The starting design was an antibody Fv modelled against helices and loops of a putative amidohydrolase (omega amidase) from Bacillota. Every structure and outcome described here was computed, not measured. Residues are numbered sequentially along each chain.

Target sequence: MDKIKVAAVQMPTVADKMENVRAVKDYLDKLKDYKPDFVVLPEMFCCPYQTSNFPVYAEKDGGPVWTQLSEYARQYGIYLIGGSVPEKDDQGSVYNTSYIFDRQGKQTGKHRKVHLFDIDIIGGQNF

Starting design: VH: EVQLVESGGGLVQPGGSLRLSCAASEISLEGKVLRWVRQAPGKGLEWVSDIYPKGAADYADSVKGRFSISRDNSKNTMYLQMSDLRAEDTAVYYCARGSESSFWNFDVWGQGTTVTVSS VL: DIQMTQSPASLSASVGDRVTISCQASQDISDNLNWYQHKPGRAPKLLIFDADKLHTGVPSRFSGSGSGTHFTLTISSLQPEDIATYYCLQSRSFPETFGGGTKVEIK

Predicted starting complex, target first:
């Protein structure tokens, strides 16, 4: 029976979105010798949890963050569970969205949490 | 060897439209970030638009609402639909493809196609 | 938008001279700075990425340095084929913005 190697990344989140995305590369480089089959990123890894600026960080499906995660999955030959990122739709609604990629960088899954604004309204800083 | 070729440039009146094409040969556009950059006469290079592998796009403020970038992976071609053209859109338009290692590093470029907007 | 200021706007130097071109960002862009060479009628060419990394196939006489807000491109020994306009480009935040360019000529 073949074993599956899983690595879960724990990383601090800074205010700069692309700095957070670039930090993922550093963790993936450190994991090369482990040769994981799956890598799991944290929820909201690319933006601070407590920001009233989630609409500011949000990207359309397939934007720069999605694209960089897809490239990481392909370059490292891993299944990448992309944690979650803020996503906006054409109407401006913002979601807490997880993208999943296979070893070729193809998206194999997408999951939106319900109503990012409802979480903020009820608890202020909840996820 | 020329791997990206722009076409569709020409002379057009203000308010007119043009569609530019960027066709790839010997390289694939699929899965890559693609870019348009322009250079007006006597001016420097200016970023115009990016399109991502999944079809999302970003635009410079100066063209937002007037230009539309698209891609057709089956034809290995990217397009820039330009509408409501103005004199300041007169430029040489270059297309580019992002590198294998980083989508911020555009290392394959075409030789450009000229758009002239004049009455 | 992040403004990128290049200096000088143009320069003339002799073959073999060391040439230095500066690029300044209006805010901290870390090392997210690329350099391009552009000759009229030709495709732009990537020289340096991430401030100081030489792109494949670019001659070793080209080098980049800097971080934060101040960056330089250096040509250690100017050659006739280096006549071009050189542009910096920041990739830290949208919209990505070019410097105004530096035109390099041979005396």

In the second heavy-chain loop (CDR-H2), Tyr52, Pro53 and Lys54 covered the target stretch from Asp61 to Thr67. CDR-H3 reached target Met18 and the helix running from Thr67 to Gln75. From the light chain, Phe94 rested on target Pro64, while Asn32 and Arg92 met a charged patch formed by target Asp16, Glu19 and Arg22. This design was the first reference.

## Round 1: CDR-H2 and the light chain

Heavy Lys54Arg/Asp58Ile with light Asn32Gln/Arg92Tyr ranked far lower than the reference. Heavy Lys54 had formed a salt bridge with target Asp61, and heavy Asp58 had grazed Pro64. Light Asn32 had hydrogen-bonded to target Arg22, and light Arg92 had paired with Asp16 and Glu19. The variant could not be placed reliably, so its contacts were unknown and no single mutation could be blamed.

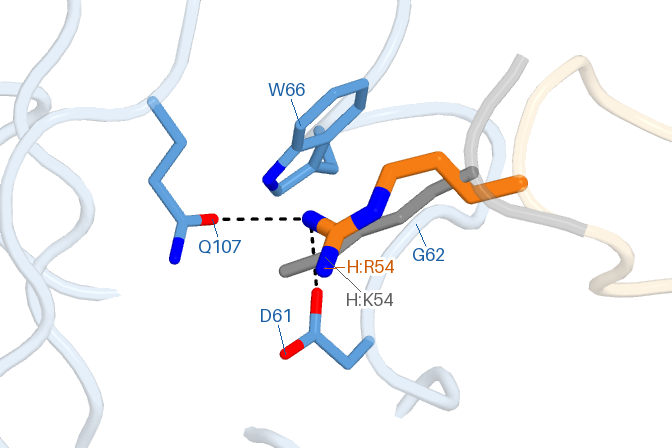
Heavy Lys54Arg is shown with the old side chain in gray, the new one in orange, and target Asp61, Gly62, Trp66 and Gln107 in blue. Only one of the repeated predictions is pictured each time, with dashes for its possible hydrogen bonds; a bond that most other predictions lack is treated as absent in the text.

## Round 2: Two tyrosines

Heavy Phe103Tyr with light Arg92Tyr left the ranking about level and was not kept. Heavy Tyr103 stayed on target Thr67 but exchanged Gln68 for packing and hydrogen bonds with Glu71 and Arg74. Light Tyr92 gave up the arginine's salt bridges, removed a positive charge near target Arg22, and hydrogen-bonded to Glu19. These gains and losses may have cancelled.

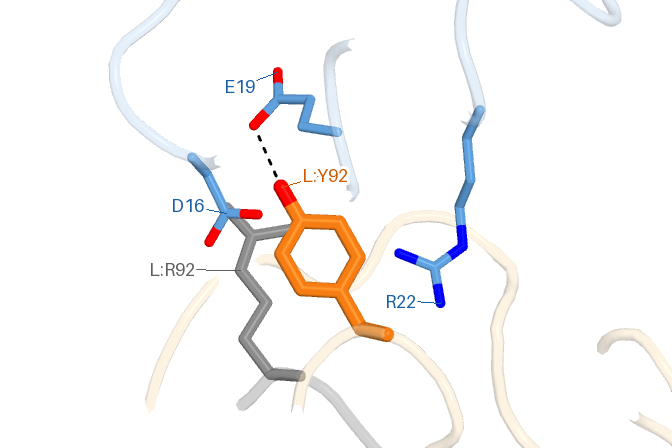
Light Arg92Tyr is shown beside target Asp16, Glu19 and Arg22.

## Round 3: CDR-H2, CDR-H3 and CDR-L1

With heavy Tyr52Leu/Lys54Asn/Phe103Tyr and light Asn32Tyr, the modelled interface deteriorated sharply. The mutations removed the heavy Tyr52 ring that had lain over target Gly63 and Pro64, as well as the heavy Lys54 charge facing Asp61. Either loss could have mattered, but no dependable arrangement of the complex emerged to show what replaced them.

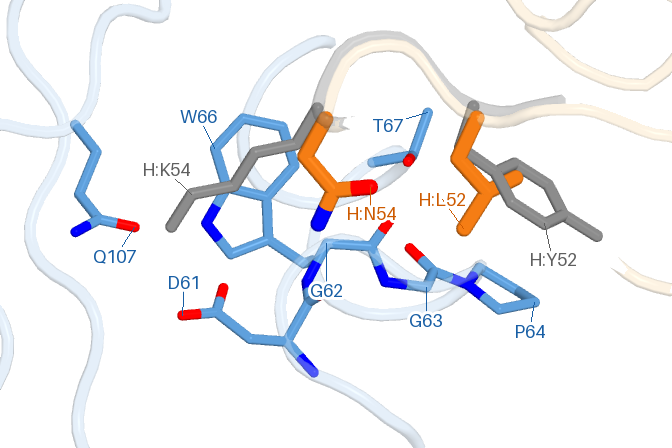
Heavy Tyr52Leu/Lys54Asn is laid onto the earlier pose, with target Asp61 to Pro64, Trp66, Thr67 and Gln107.

## Round 4: Heavy positions 31 and 100

Heavy Gly31Arg/Glu100Asp ranked higher and became the reference. Where glycine had made no steady contact, heavy Arg31 formed a salt bridge with target Glu71 and lay against Arg74, despite their like charges. The shorter heavy Asp100 lost the glutamate's salt bridge to target Arg74 and only brushed Glu71 and Gln75. The new arginine seemed the likelier source of the gain, although this round did not separate the mutations.

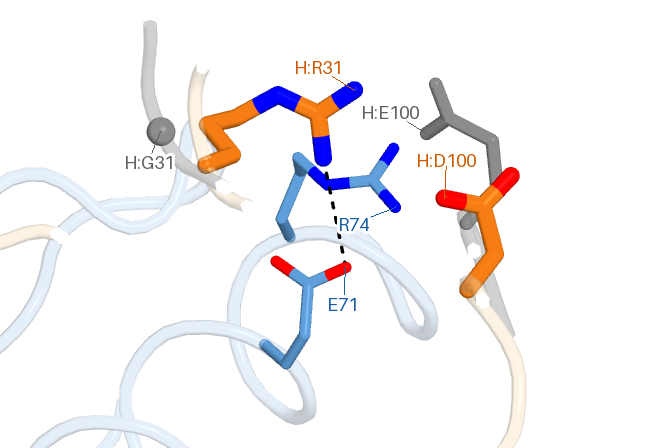
Heavy Gly31Arg/Glu100Asp is shown with target Glu71 and Arg74.

## Round 5: Two glutamines

Heavy Arg31Gln/Ala56Gln was expected to reduce affinity greatly. A neutral glutamine could not reproduce the salt bridge to target Glu71, and a long side chain at heavy position 56 may have crowded target Gly62, where alanine had fitted. Both explanations remained tentative because the variant's placement was uncertain.

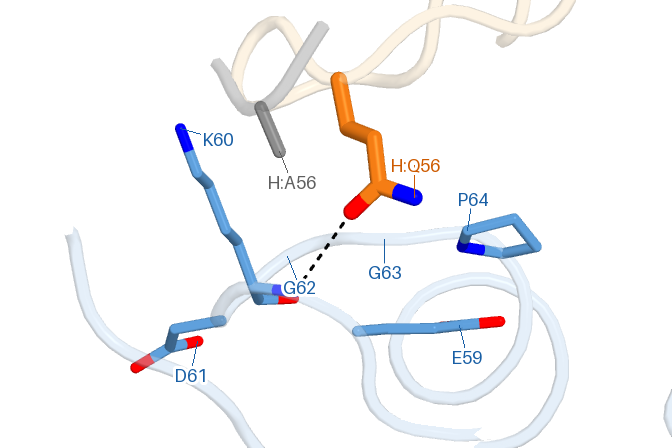
Heavy Ala56Gln is shown beside the target stretch from Glu59 to Pro64.

## Round 6: Light position 96

Light Glu96Gln improved the modelled interface and was carried forward. Neither side chain touched the target consistently, so the contacts did not explain the gain from this mutation.

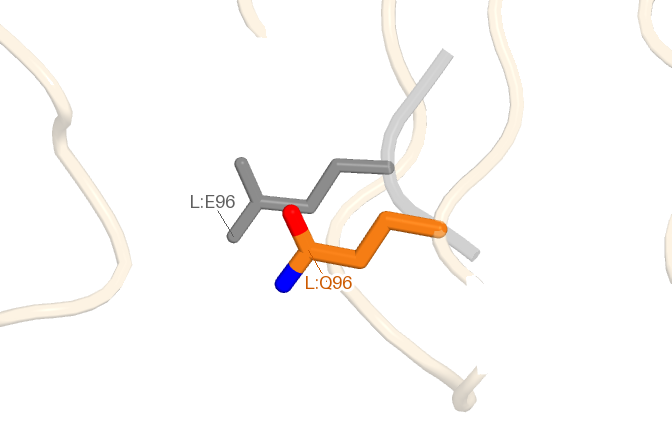
Light Glu96Gln is shown with no target residue near enough to draw.

## Round 7: Heavy loops and CDR-L2

Heavy Ser28Thr/Ala56Thr/Trp104Phe with light Asp52Ser was expected to enhance affinity, and all four mutations entered the reference. Heavy Thr56 kept alanine's contact with target Gly62, added packing against Lys60, and hydrogen-bonded to the Asp61 backbone, a role suited to a small hydroxyl side chain. Nearby, heavy Asp58 gained a salt bridge to target Lys60. Heavy Phe104 retained target Pro64 but lost Met18, while the other two positions made no steady contact. The structure thus pointed to heavy Thr56, without isolating it.

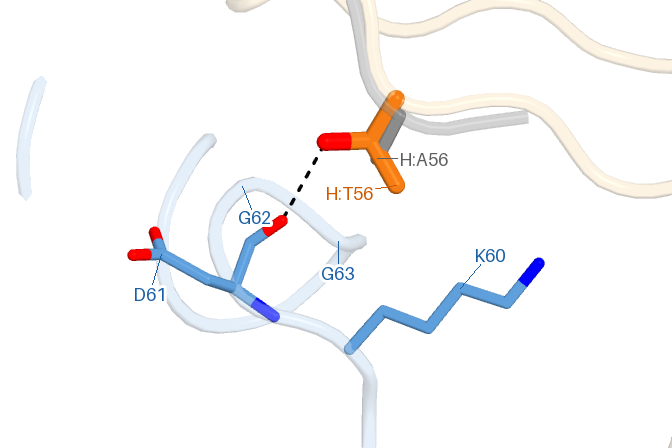
Heavy Ala56Thr is shown with target Lys60, Asp61, Gly62 and Gly63.

## Round 8: Heavy position 53

Heavy Pro53Ser made little difference to the ranking, and proline stayed. Its ring had rested on target Thr67, whereas serine only skimmed Trp66 and Thr67, suggesting that this packing contributed little.

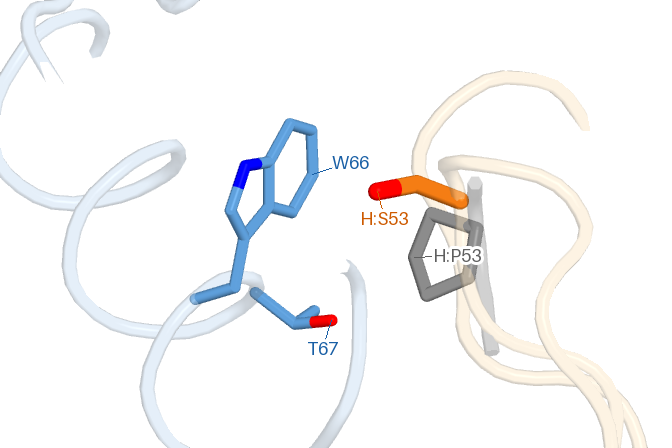
Heavy Pro53Ser is shown beside target Trp66 and Thr67.

## Round 9: CDR-L1

Light Ser30Gly/Asp31Asn ranked alongside the reference and was not adopted. Glycine lost a marginal contact with target Asp16. Asparagine removed a negative charge near that aspartate and hydrogen-bonded to target Arg22, but this apparently favorable exchange brought no net gain.

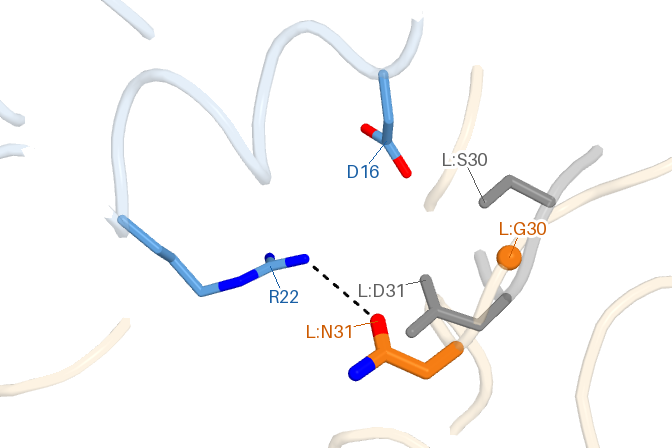
Light Ser30Gly/Asp31Asn is shown with target Asp16 and Arg22.

## Round 10: Heavy position 103

Predicted affinity was essentially unchanged by heavy Phe103Ile, so phenylalanine was retained. In the reference its ring now lay against target Arg22, while isoleucine settled on Thr67 and Gln68. Heavy Ala57 and Asp58 also lost their polar links to target Lys60. Together with round 2, this suggested that the position tolerated several bulky, uncharged side chains.

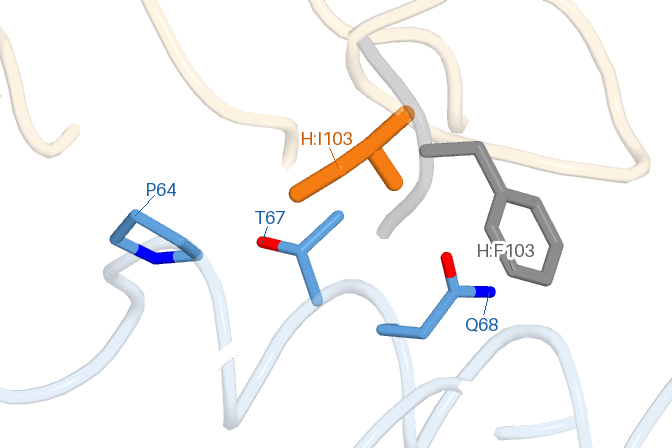
Heavy Phe103Ile is shown near target Pro64, Thr67 and Gln68, with the old binder laid onto the new pose.

## Round 11: CDR-H2, CDR-H3 and CDR-L3

Heavy Tyr52Ile/Phe103Arg with light Arg92Tyr ranked far lower. No trustworthy pose was obtained, leaving only the old contacts as a guide. Heavy position 52 again lost its ring over target Gly63 and Pro64, and arginine at heavy position 103 may have been repelled by target Arg22. Light Arg92Tyr removed the charge paired with target Asp16, though it had been tolerated in round 2.

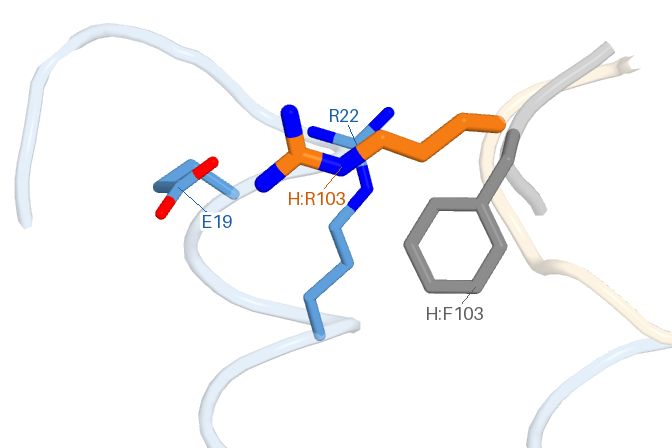
Heavy Phe103Arg is laid onto the earlier pose beside target Glu19 and Arg22.

## Round 12: Heavy position 31

The modelled interface deteriorated with heavy Arg31Ser. Serine scarcely reached target Glu71, losing both the salt bridge there and the packing against Arg74. The link between heavy Asp58 and target Lys60 also disappeared. This single mutation supported the view that the long, positive arginine had contributed in round 4.

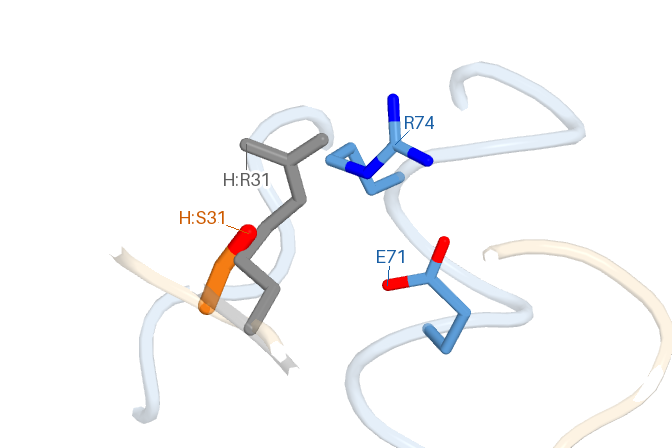
Heavy Arg31Ser is shown with target Glu71 and Arg74.

## Round 13: CDR-H3 and CDR-L3

Heavy Ser102Asn with light Gln96Ser ranked about the same, and the reference stood. Neither position engaged the target steadily before or after. Since serine could apparently replace glutamine at light position 96, the gain in round 6 may have come from removing a negative charge.

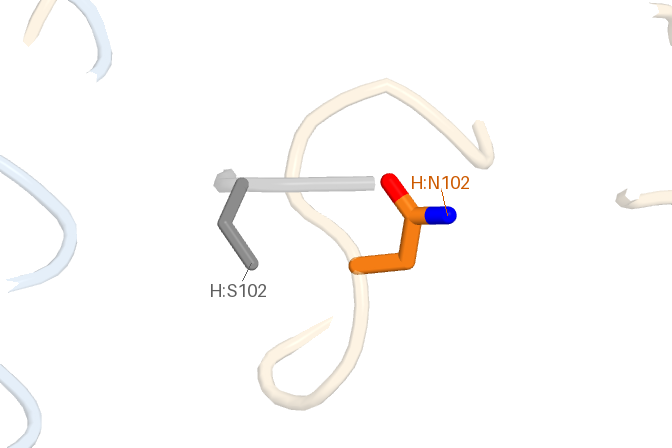
Heavy Ser102Asn is shown with the old binder laid onto the new pose and no target residue near enough to draw.

## Round 14: Heavy positions 32 and 56

Heavy Lys32Gln/Thr56Ala was expected to reduce affinity substantially. Alanine still touched target Gly62 but lost threonine's packing against Lys60 and its hydrogen bond to the Asp61 backbone. This agreed with round 7, although an indirect effect of heavy position 32, which made no steady contact in either form, could not be excluded.

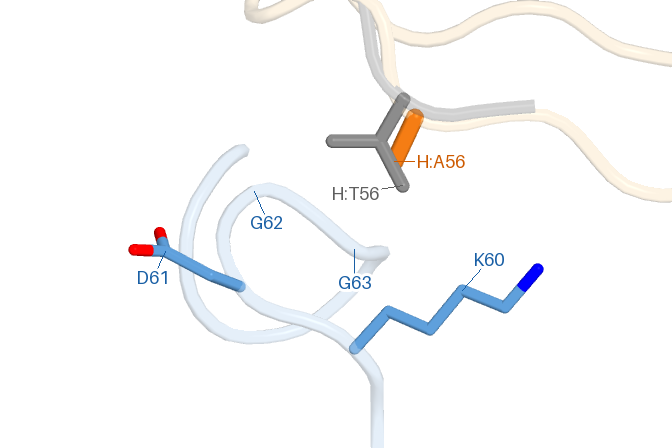
Heavy Thr56Ala is shown beside target Lys60, Asp61, Gly62 and Gly63.

## Round 15: Heavy position 54

On its own, heavy Lys54Arg ranked far lower than the reference. Like lysine, arginine formed a salt bridge with target Asp61, lay against Gly62 and Trp66, and hydrogen-bonded to Gln107. The contacts therefore did not account for the drop. The broader guanidinium group may have fitted this site less well, which could also have contributed in round 1.

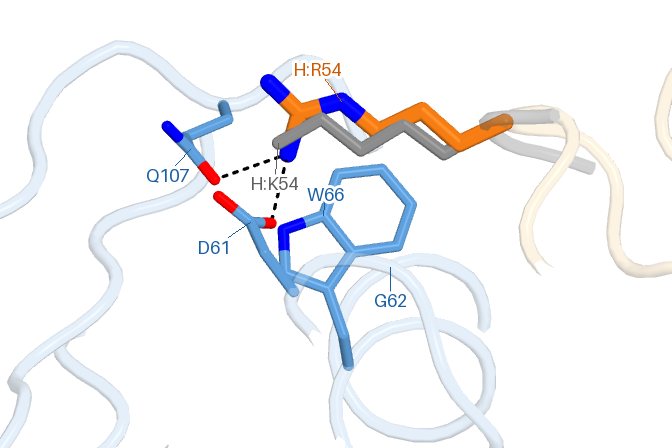
Heavy Lys54Arg is shown with target Asp61, Gly62, Trp66 and Gln107.

## Round 16: Light-chain charges

Light Asp31Ser/Asp50Ala/Arg92Lys ranked higher and became the reference. Light Ser31 removed a negative charge near target Asp16, light Ala50 gave up only a glancing contact with Arg22, and light Lys92 preserved the salt bridge to Asp16. Heavy Ser101 also gained hydrogen bonds to target Pro64 and Gln68. Reduced repulsion may have helped, but neutralizing light Asp31 had brought no gain in round 9, so the credit belonged to the combination.

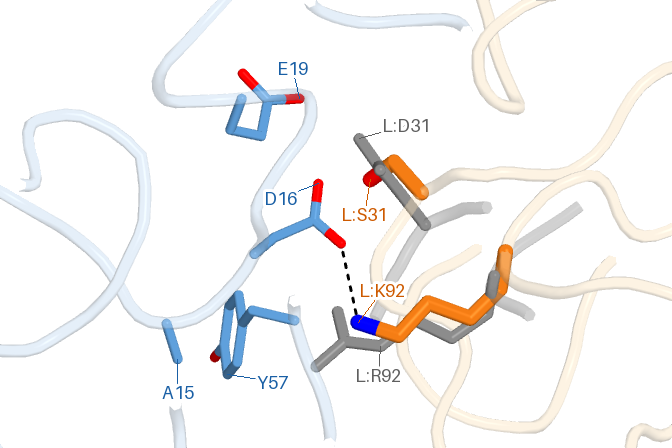
Light Asp31Ser/Arg92Lys is shown with target Ala15, Asp16, Glu19 and Tyr57.

## The resulting design

The design from round 16 was the best overall and ranked far higher than the start. It carried heavy Ser28Thr/Gly31Arg/Ala56Thr/Glu100Asp/Trp104Phe and light Asp31Ser/Asp50Ala/Asp52Ser/Arg92Lys/Glu96Gln, and its interface was predicted with confidence.

Final design: VH: EVQLVESGGGLVQPGGSLRLSCAASEITLERKVLRWVRQAPGKGLEWVSDIYPKGTADYADSVKGRFSISRDNSKNTMYLQMSDLRAEDTAVYYCARGSDSSFFNFDVWGQGTTVTVSS VL: DIQMTQSPASLSASVGDRVTISCQASQDISSNLNWYQHKPGRAPKLLIFAASKLHTGVPSRFSGSGSGTHFTLTISSLQPEDIATYYCLQSKSFPQTFGGGTKVEIK

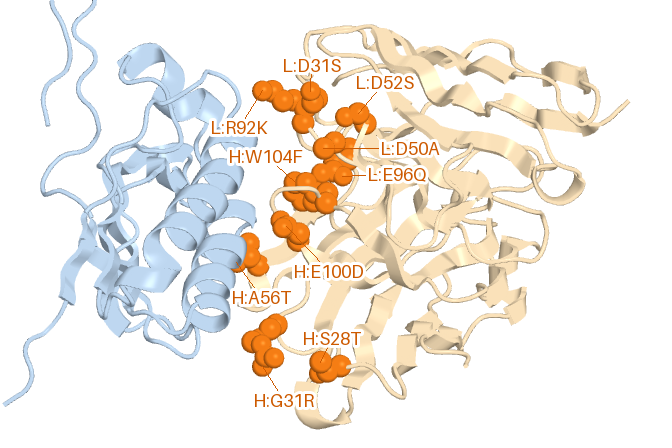
The whole final complex is shown with the target in pale blue, the binder in pale orange, and side chains that differ from the start as orange spheres.

## What the target wants from a binder

The predictions favored a close fit between CDR-H2 and the target stretch from Lys60 to Pro64. This meant lysine at heavy position 54 facing Asp61, probably threonine at 56 to reach the target backbone, and probably an aromatic ring at 52, although that position was never mutated alone. Along the adjoining helix, they favored arginine at heavy position 31 opposite target Glu71.

Around these positions, heavy Phe103 and Phe104 covered target Arg22, Met18 and Pro64 in the final model, while light Asn32 and Lys92 supplied polar partners for target Asp16. A less acidic light chain generally accompanied higher rankings. Heavy positions 53, 102 and 103 tolerated the uncharged replacements tried without accompanying changes at heavy positions 52 or 54.

The clearest changes to avoid were replacing heavy Lys54, even with arginine, and shortening heavy Arg31 to serine. With less certainty, because they came in combinations, the predictions also disfavored aliphatic residues at heavy position 52, alanine or glutamine at 56, and a positive charge at 103.